A minibinder for a dimeric dUTPase, mutant by mutant

The surface we are looking at belongs to a dimeric dUTPase from Eubacteriales. It lies mostly toward the end of the chain, where two helical stretches and the loop between them display a mixture of greasy and basic side chains, with an earlier loop close by.

Here is the target: MSKFIDLNYIKKEQKSFLEHLKSIKGINYQESKFEVPIWLTLALLTELVEVLNETKIHKWWDRSPVNQDRLKEELADLLSHLGNLANELDVDLIASVEETQTTSLENQFIYIAYKITTLPWRKMFGKHKLDTLIVKYVELVYSLGFDMEEIKEAYFKKMEMNYSDPKFMGS

And here is the starting binder, 66 residues long: MKSIVEIYLELFKEHGSDKEKVLILVLEYLKANGILDDDDVAYTAKKLKSNPEYGKELVEAILEEQ

Predicted complex (target, then binder):
């Protein structure tokens, strides 16, 4: 059964947080009307790898239990950058997804990585990639055994910590 | 690689009477140069056929990059 998922709250929260950071640290990348910022592509890829690391699916030698809280935290970090991308592209974060997945976790990670690394440099061609990425992100969350309310809780917990973190406070 | 504007104008000069074809050929050029993948082209081509305003917006965005 498909579910309608609206994640636009992430866009609002990320816009506020990035404006906060710009006001206290300044902008250290070139803004462009036409191009997706490379830092954002790299941030998306980095967070995807952090999610993968917490799943341990590529670590056949490691039989220790997955830290479920750490996994949700990394999923929330990845979602935050999807929100940053949505703000860059001026695209809504809305998805209709099936709760049951037939694609393996390994293939889900490979496909998402492929879509991130092939984000067009031109914003005009990137919108459908984000539409696809958000659907695939939510599918990944379901495949990992969570629902989007759990990710929302992890996101806001992380944001509370971020706003009180000395490295994100004014000088 | 030629700019997106240069490619568009060259293809328009050759195929201008068929505006959808011009845009499809732009998409195929971008795919051949590793900028778009198969899904990008399929999605955009489908949208061009179903929404006439989308083609206009795409041309405007291409020309604005001059």
């Amino acid at each position: 059964m498909s579910k309608f998922i609206d994640l636009n709250y992430i866009k609002k929260e990320q816009k506020s947080f990035l404006e906060h950071l710009k006001s206290i640290k300044g902008i250290n990348y070139q803004e462009s009307k036409f191009e997706v910022p490379i830092w954002l592509t790299l941030a998306l890829l980095t967070e995807l790898v952090e999610v993968l690391n917490e799943t341990k699916i590529h670590k056949w030698w490691d039989r220790s239990p997955v830290n479920q809280d750490r996994l949700k935290e990394e999923l929330a970090d990845l979602l935050s950058h999807l929100g940053n991308l949505a703000n860059e592209l001026d695209v809504d974060l809305i998805a209709s997804v099936e709760e049951t997945q037939t694609t393996s976790l390994e293939n889900q990670f490979i496909y998402i990585a492929y879509k991130i690394t092939t984000l067009p440099w031109r914003k005009m061609f990137g919108k459908h990639k984000l539409d696809t990425l958000i659907v695939k992100y939510v599918e990944l969350v379901y495949s990992l055994g969570f629902d989007m309310e759990e990710i929302k809780e992890a996101y806001f917990k992380k944001m509370e910590m971020n706003y009180s973190d000395p490295k994100f406070m004014g000088s | 690689m030629k700019s997106i504007v240069e490619i568009y104008l060259e293809l328009f000069k050759e195929h201008g009477s068929d505006k959808e074809k011009v845009l499809i050929l732009v998409l195929e050029y971008l795919k051949a140069n590793g900028i778009l993948d198969d899904d990008d082209v399929a999605y955009t081509a489908k949208k061009l056929k179903s929404n006439p305003e989308y083609g206009k917006e795409l041309v405007e965005a291409i020309l604005e990059e001059q």

Whenever we speak of an effect on binding, or of a structure, we mean something computed rather than measured. Every mutation is in the binder, and each mutant is compared with the incumbent, the best design so far. That is initially the starting binder, which the prediction cannot place reliably on the target.

We begin with E64K, which is expected to make little difference. It reverses a charge in the binder's fourth helix, but neither version has a dependable position on the target, so we have no contacts to interpret. The incumbent stays.

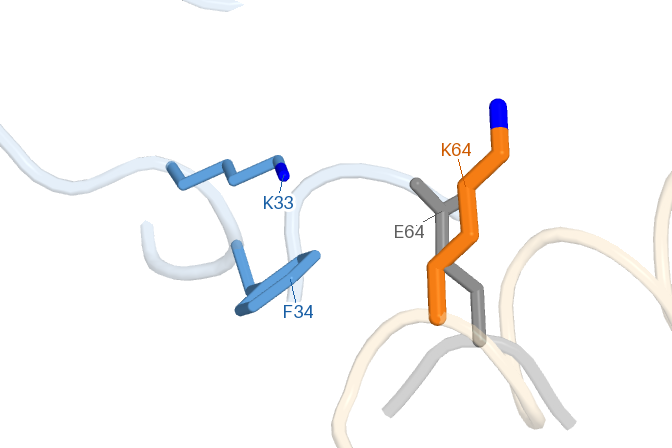
E64K beside target K33 and F34, with the old side chain gray, the new one orange and target residues blue. Each close-up shows one of several predicted models, with close polar atoms joined by dashes; some don't hold up in repeat predictions, and the text doesn't count them.

D40G, in the third helix, is expected to hurt. Placement is again uncertain before and after. Glycine removes an acid and tends to loosen a helix, and either could be the cost. We keep D40.

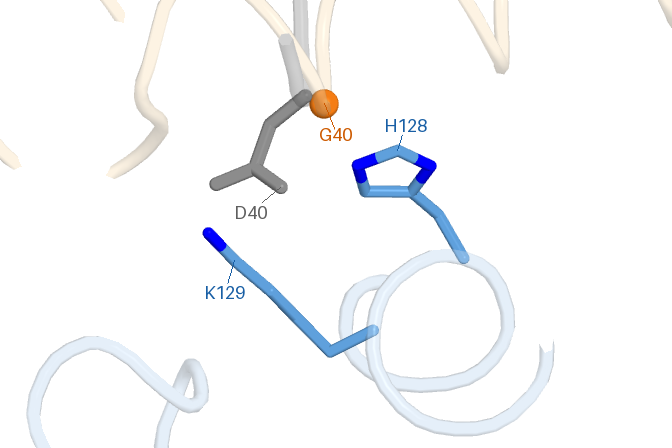
D40G with target H128 and K129.

With I4P, we expect binding to stay about the same. Proline usually disrupts a helix, though it may be tolerated this near the start of the first one. The binder still has no settled place, and I4 remains.

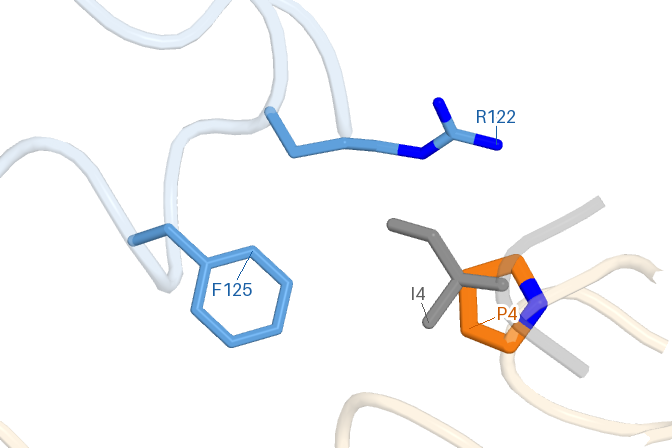
I4P with target R122 and F125.

Next comes L48I, which is expected to help. The binder now takes up a definite position, yet I48, in the third helix, makes no consistent contact with the target. Contacts therefore do not explain the gain; perhaps the altered branching changes how the binder's helices fit together. This mutant becomes the incumbent.

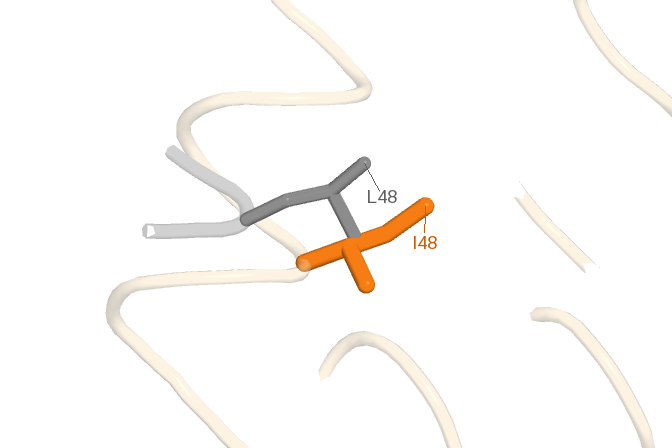
L48I, with no target residue close enough to draw.

On that background, E65K is expected to hurt. The binder's E65, in the fourth helix, lies against target F34 and forms a salt bridge with target R122. With lysine, the placement becomes unreliable, plausibly because a positive charge now faces the arginine. We keep the glutamate.

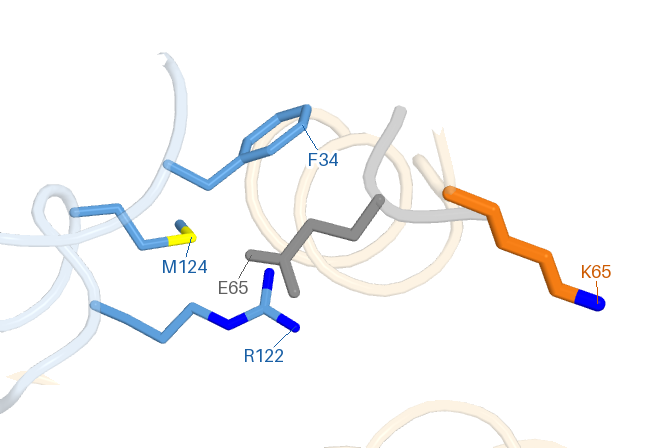
E65K with target F34, R122 and M124.

The combination D39W+D40Q+Y43S+A61F is expected to hurt badly. In the incumbent's third helix, D39 pairs with target K115, D40 pairs with target K129 and hydrogen-bonds to target H128, and Y43 leans on that same histidine. In the fourth, A61 touches target M124. The mutant removes both acids, trims the tyrosine and enlarges the alanine, and it no longer docks convincingly. We cannot divide the blame, and we keep none of it.

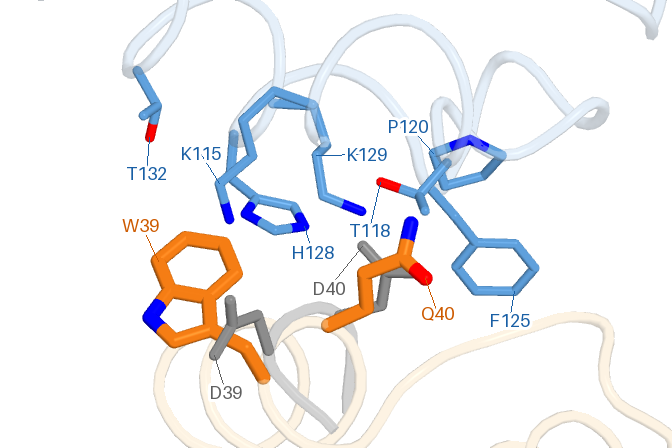
D40Q and D39W laid onto the earlier design's pose, with target K115, T118, P120, F125, H128, K129 and T132.

D40S is expected to leave binding roughly unchanged. Serine gives up the salt bridge to target K129 and the hydrogen bond to H128, and merely grazes those residues and P120. So the charge appears dispensable here, and the earlier trouble with glycine may have come from helix flexibility. With nothing gained, D40 stays.

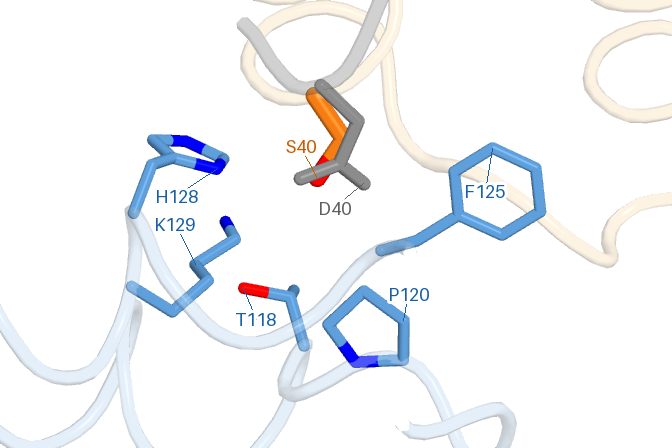
D40S with target T118, P120, F125, H128 and K129.

For E64V, the expectation is that it hurts. The binder's glutamate rests against target F34, and with valine the complex becomes uncertain. A greasy residue might seem a good partner for phenylalanine, but valine branches right next to the backbone, which may suit this helix poorly. It is dropped.

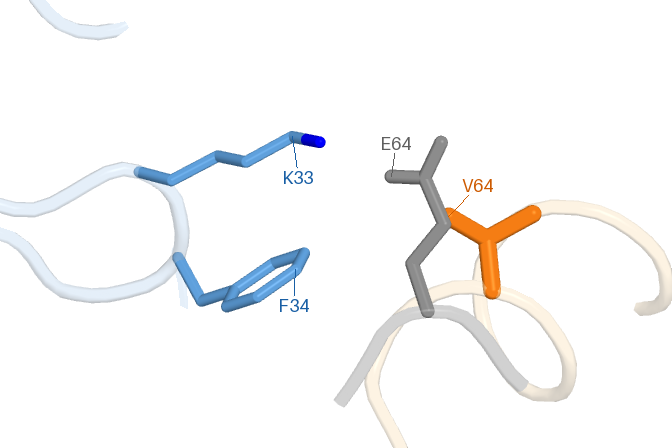
E64V with target K33 and F34.

L36V is also expected to hurt. From the loop before the binder's third helix, L36 nestles against target P120 and F125. Valine is a carbon shorter and probably cannot fill that hydrophobic space, and the binder loses its clear position. Leucine stays.

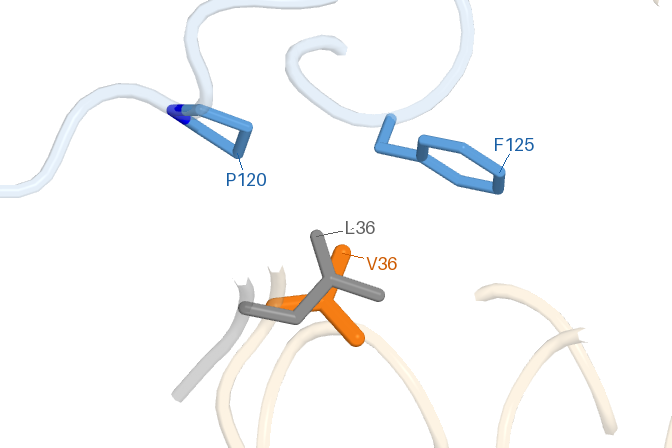
L36V with target P120 and F125.

Now take D39L, which is expected to hurt. Leucine is close to aspartate in shape but has no charge to offer target K115, and the prediction no longer settles on a placement. That suggests the salt bridge matters, and we keep the acid.

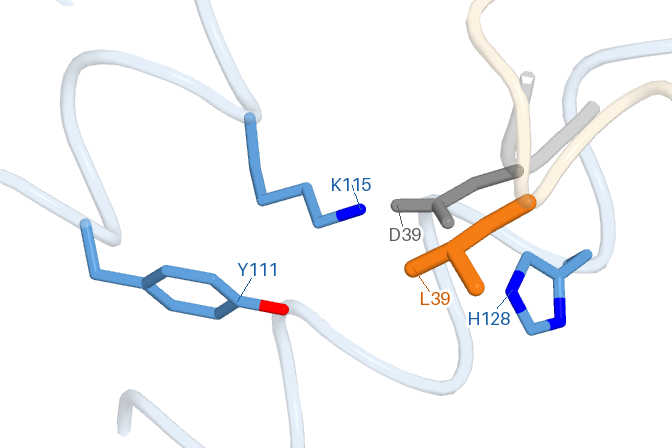
D39L with target Y111, K115 and H128.

Together, I35S+L36I+L58F+E65K are expected to hurt. Beforehand, binder I35 just brushes target P120, L36 covers P120 and F125, L58 in the fourth helix meets M124 and F125, and E65 engages F34 and R122. Afterwards, no arrangement can be trusted. E65K was unfavorable alone, so we learn little about the other mutations, and the incumbent stands.

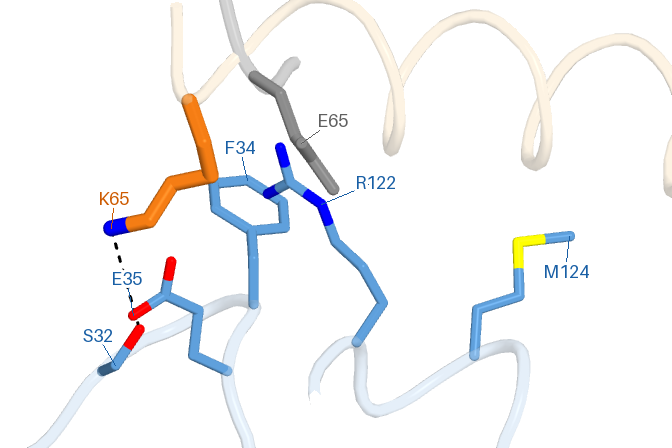
E65K with target S32, F34, E35, R122 and M124.

The mutant L27V+I35G+D39E+V59I is expected to help a great deal. Where binder I35 only skimmed target P120, G35 makes a backbone-to-backbone hydrogen bond with target W121. Glycine can adopt angles that other residues resist, which may let the loop approach. Binder E39 preserves the salt bridge to target K115 with a longer side chain.

Meanwhile V27, in the second helix, has only a glancing contact with target F125, where leucine sat firmly. Position 59 has no lasting target contact either way, and binder D37 loses its hydrogen bond to target Y114. The new backbone bond is an attractive explanation, but no mutant isolates it. All four mutations pass into the new incumbent.

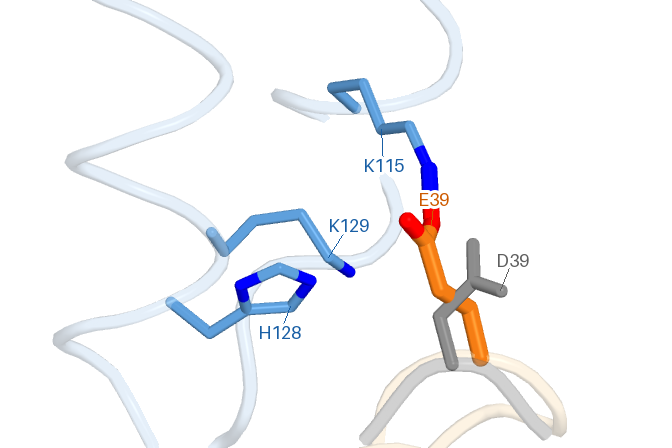
D39E with target K115, H128 and K129.

Returning to position 64, we find that E64A is expected to help. In this incumbent, E64 forms a salt bridge with target K33 and lies on F34. Alanine gives up the bridge and hardly reaches the ring, while neighboring binder E65 gains close packing against target R122. Alanine favors helices, as valine does not, and may leave that neighbor room to settle. We carry it forward.

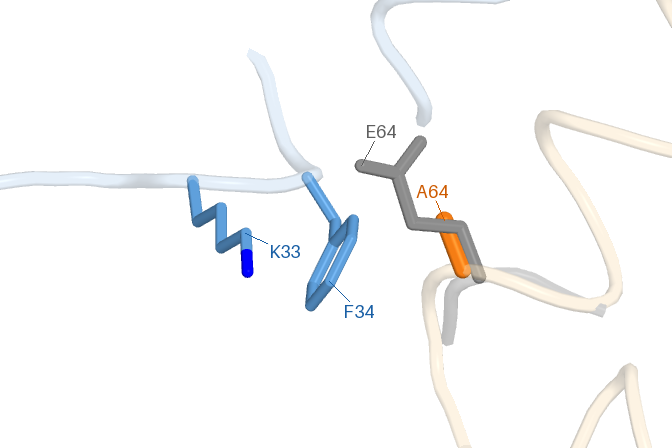
E64A with target K33 and F34.

E65Y is expected to hurt severely. The tyrosine touches target F34, E35, R122 and M124 and hydrogen-bonds to target E35, but the salt bridge with R122 is gone. Elsewhere, binder I4 shifts from target R122 to F125, binder D40 comes against target H128, and the backbone bond from binder G35 to target W121 disappears. The new contacts apparently do not make up for the losses, and E65 stays.

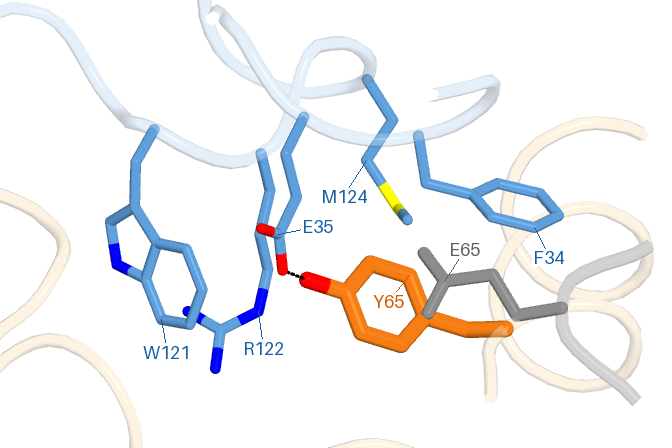
E65Y with target F34, E35, W121, R122 and M124.

The more conservative E65D is expected to hurt badly too. Aspartate retains the salt bridge with target R122 and the contact with F34, but no longer lies along the arginine. Binder I4 picks up target F125, and again binder G35 loses its bond to target W121. Charge alone is not enough, so we infer that glutamate's length also matters, and we keep it.

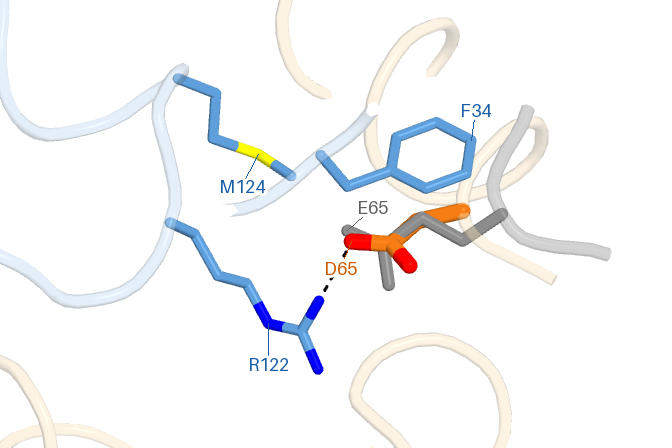
E65D with target F34, R122 and M124.

With I62L, we expect the change to hurt considerably. In the binder's fourth helix, I62 sits against target M124, and leucine reaches both M124 and F125. However, binder L58 loses M124, I4 loses R122, and G35 loses its bond to W121. Moving a single branch seems enough to shift the whole fit. Isoleucine stays.

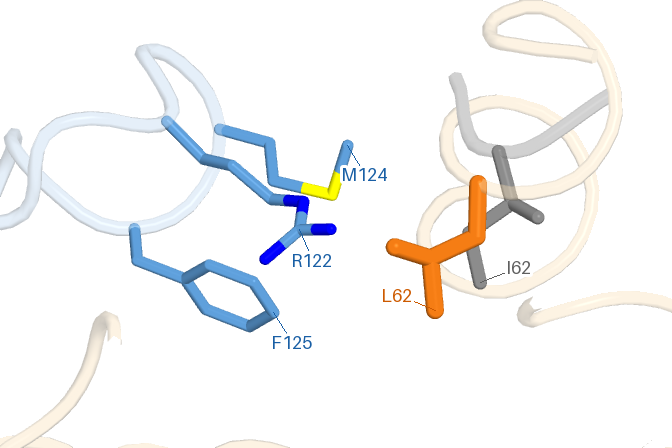
I62L with target R122, M124 and F125.

E39G+L58M+I62T+E65L is expected to hurt heavily. In the incumbent, E39 pairs with target K115 and both hydrogen-bonds to and rests on H128. Binder L58 and I62 cover target M124, with L58 also on F125, and E65 holds F34 and R122. The mutant strips both acids and reshapes the hydrophobic contact, and it cannot be placed with confidence. No single mutation can be blamed, and the incumbent remains.

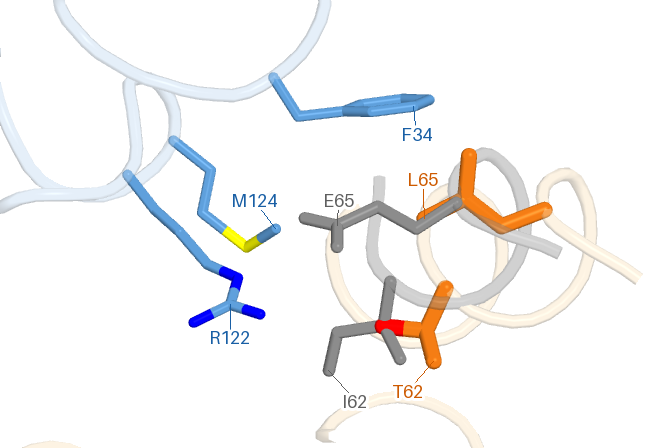
E65L and I62T laid onto the earlier design's pose, with target F34, R122 and M124.

The best design is therefore L27V+I35G+D39E+L48I+V59I+E64A. Its predicted binding is far stronger than that of the start, and its interface is modelled with confidence.

Here is its sequence: MKSIVEIYLELFKEHGSDKEKVLILVVEYLKANGGLDDEDVAYTAKKIKSNPEYGKELIEAILAEQ

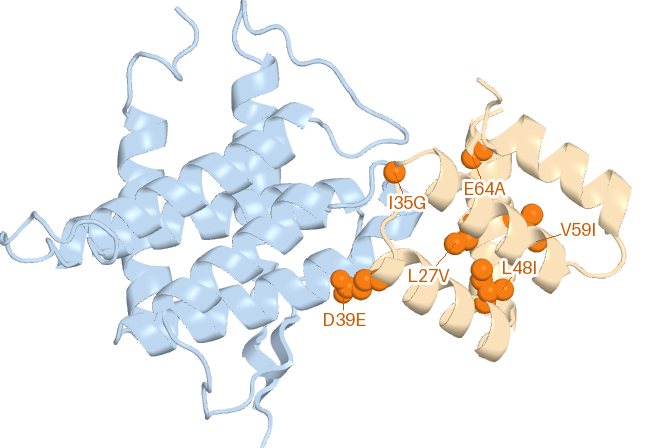
The whole final complex, with the target pale blue, the binder pale orange and the side chains that differ from the start as orange spheres.

So what does this target want? The predictions favor a closely fitted hydrophobic center over target P120, M124 and F125, supplied by binder L30, L36, T44, L58, A61 and I62, with leucine preferred at 36 and isoleucine at 62. They favor a loop that can hydrogen-bond to the backbone of target W121, as it does with glycine at binder position 35. Every much poorer mutant that could still be placed had lost that bond.

Around that center, they favor acids facing the target's basic residues: an acid at 39 for K115, and specifically glutamate at 65 for R122 and F34. Binder D37 and D40 pair with target K129, though serine is tolerated at 40, while binder Y43 rests on target H128 and I4 on R122. Alanine is favored at 64, as is isoleucine at 48, away from the interface. What the predictions advise against is removing the charge at 39, changing the charge or length at 65, and putting valine at 36 or 64 or glycine at 40. They also show that a side chain touching more of the target does not necessarily improve predicted binding.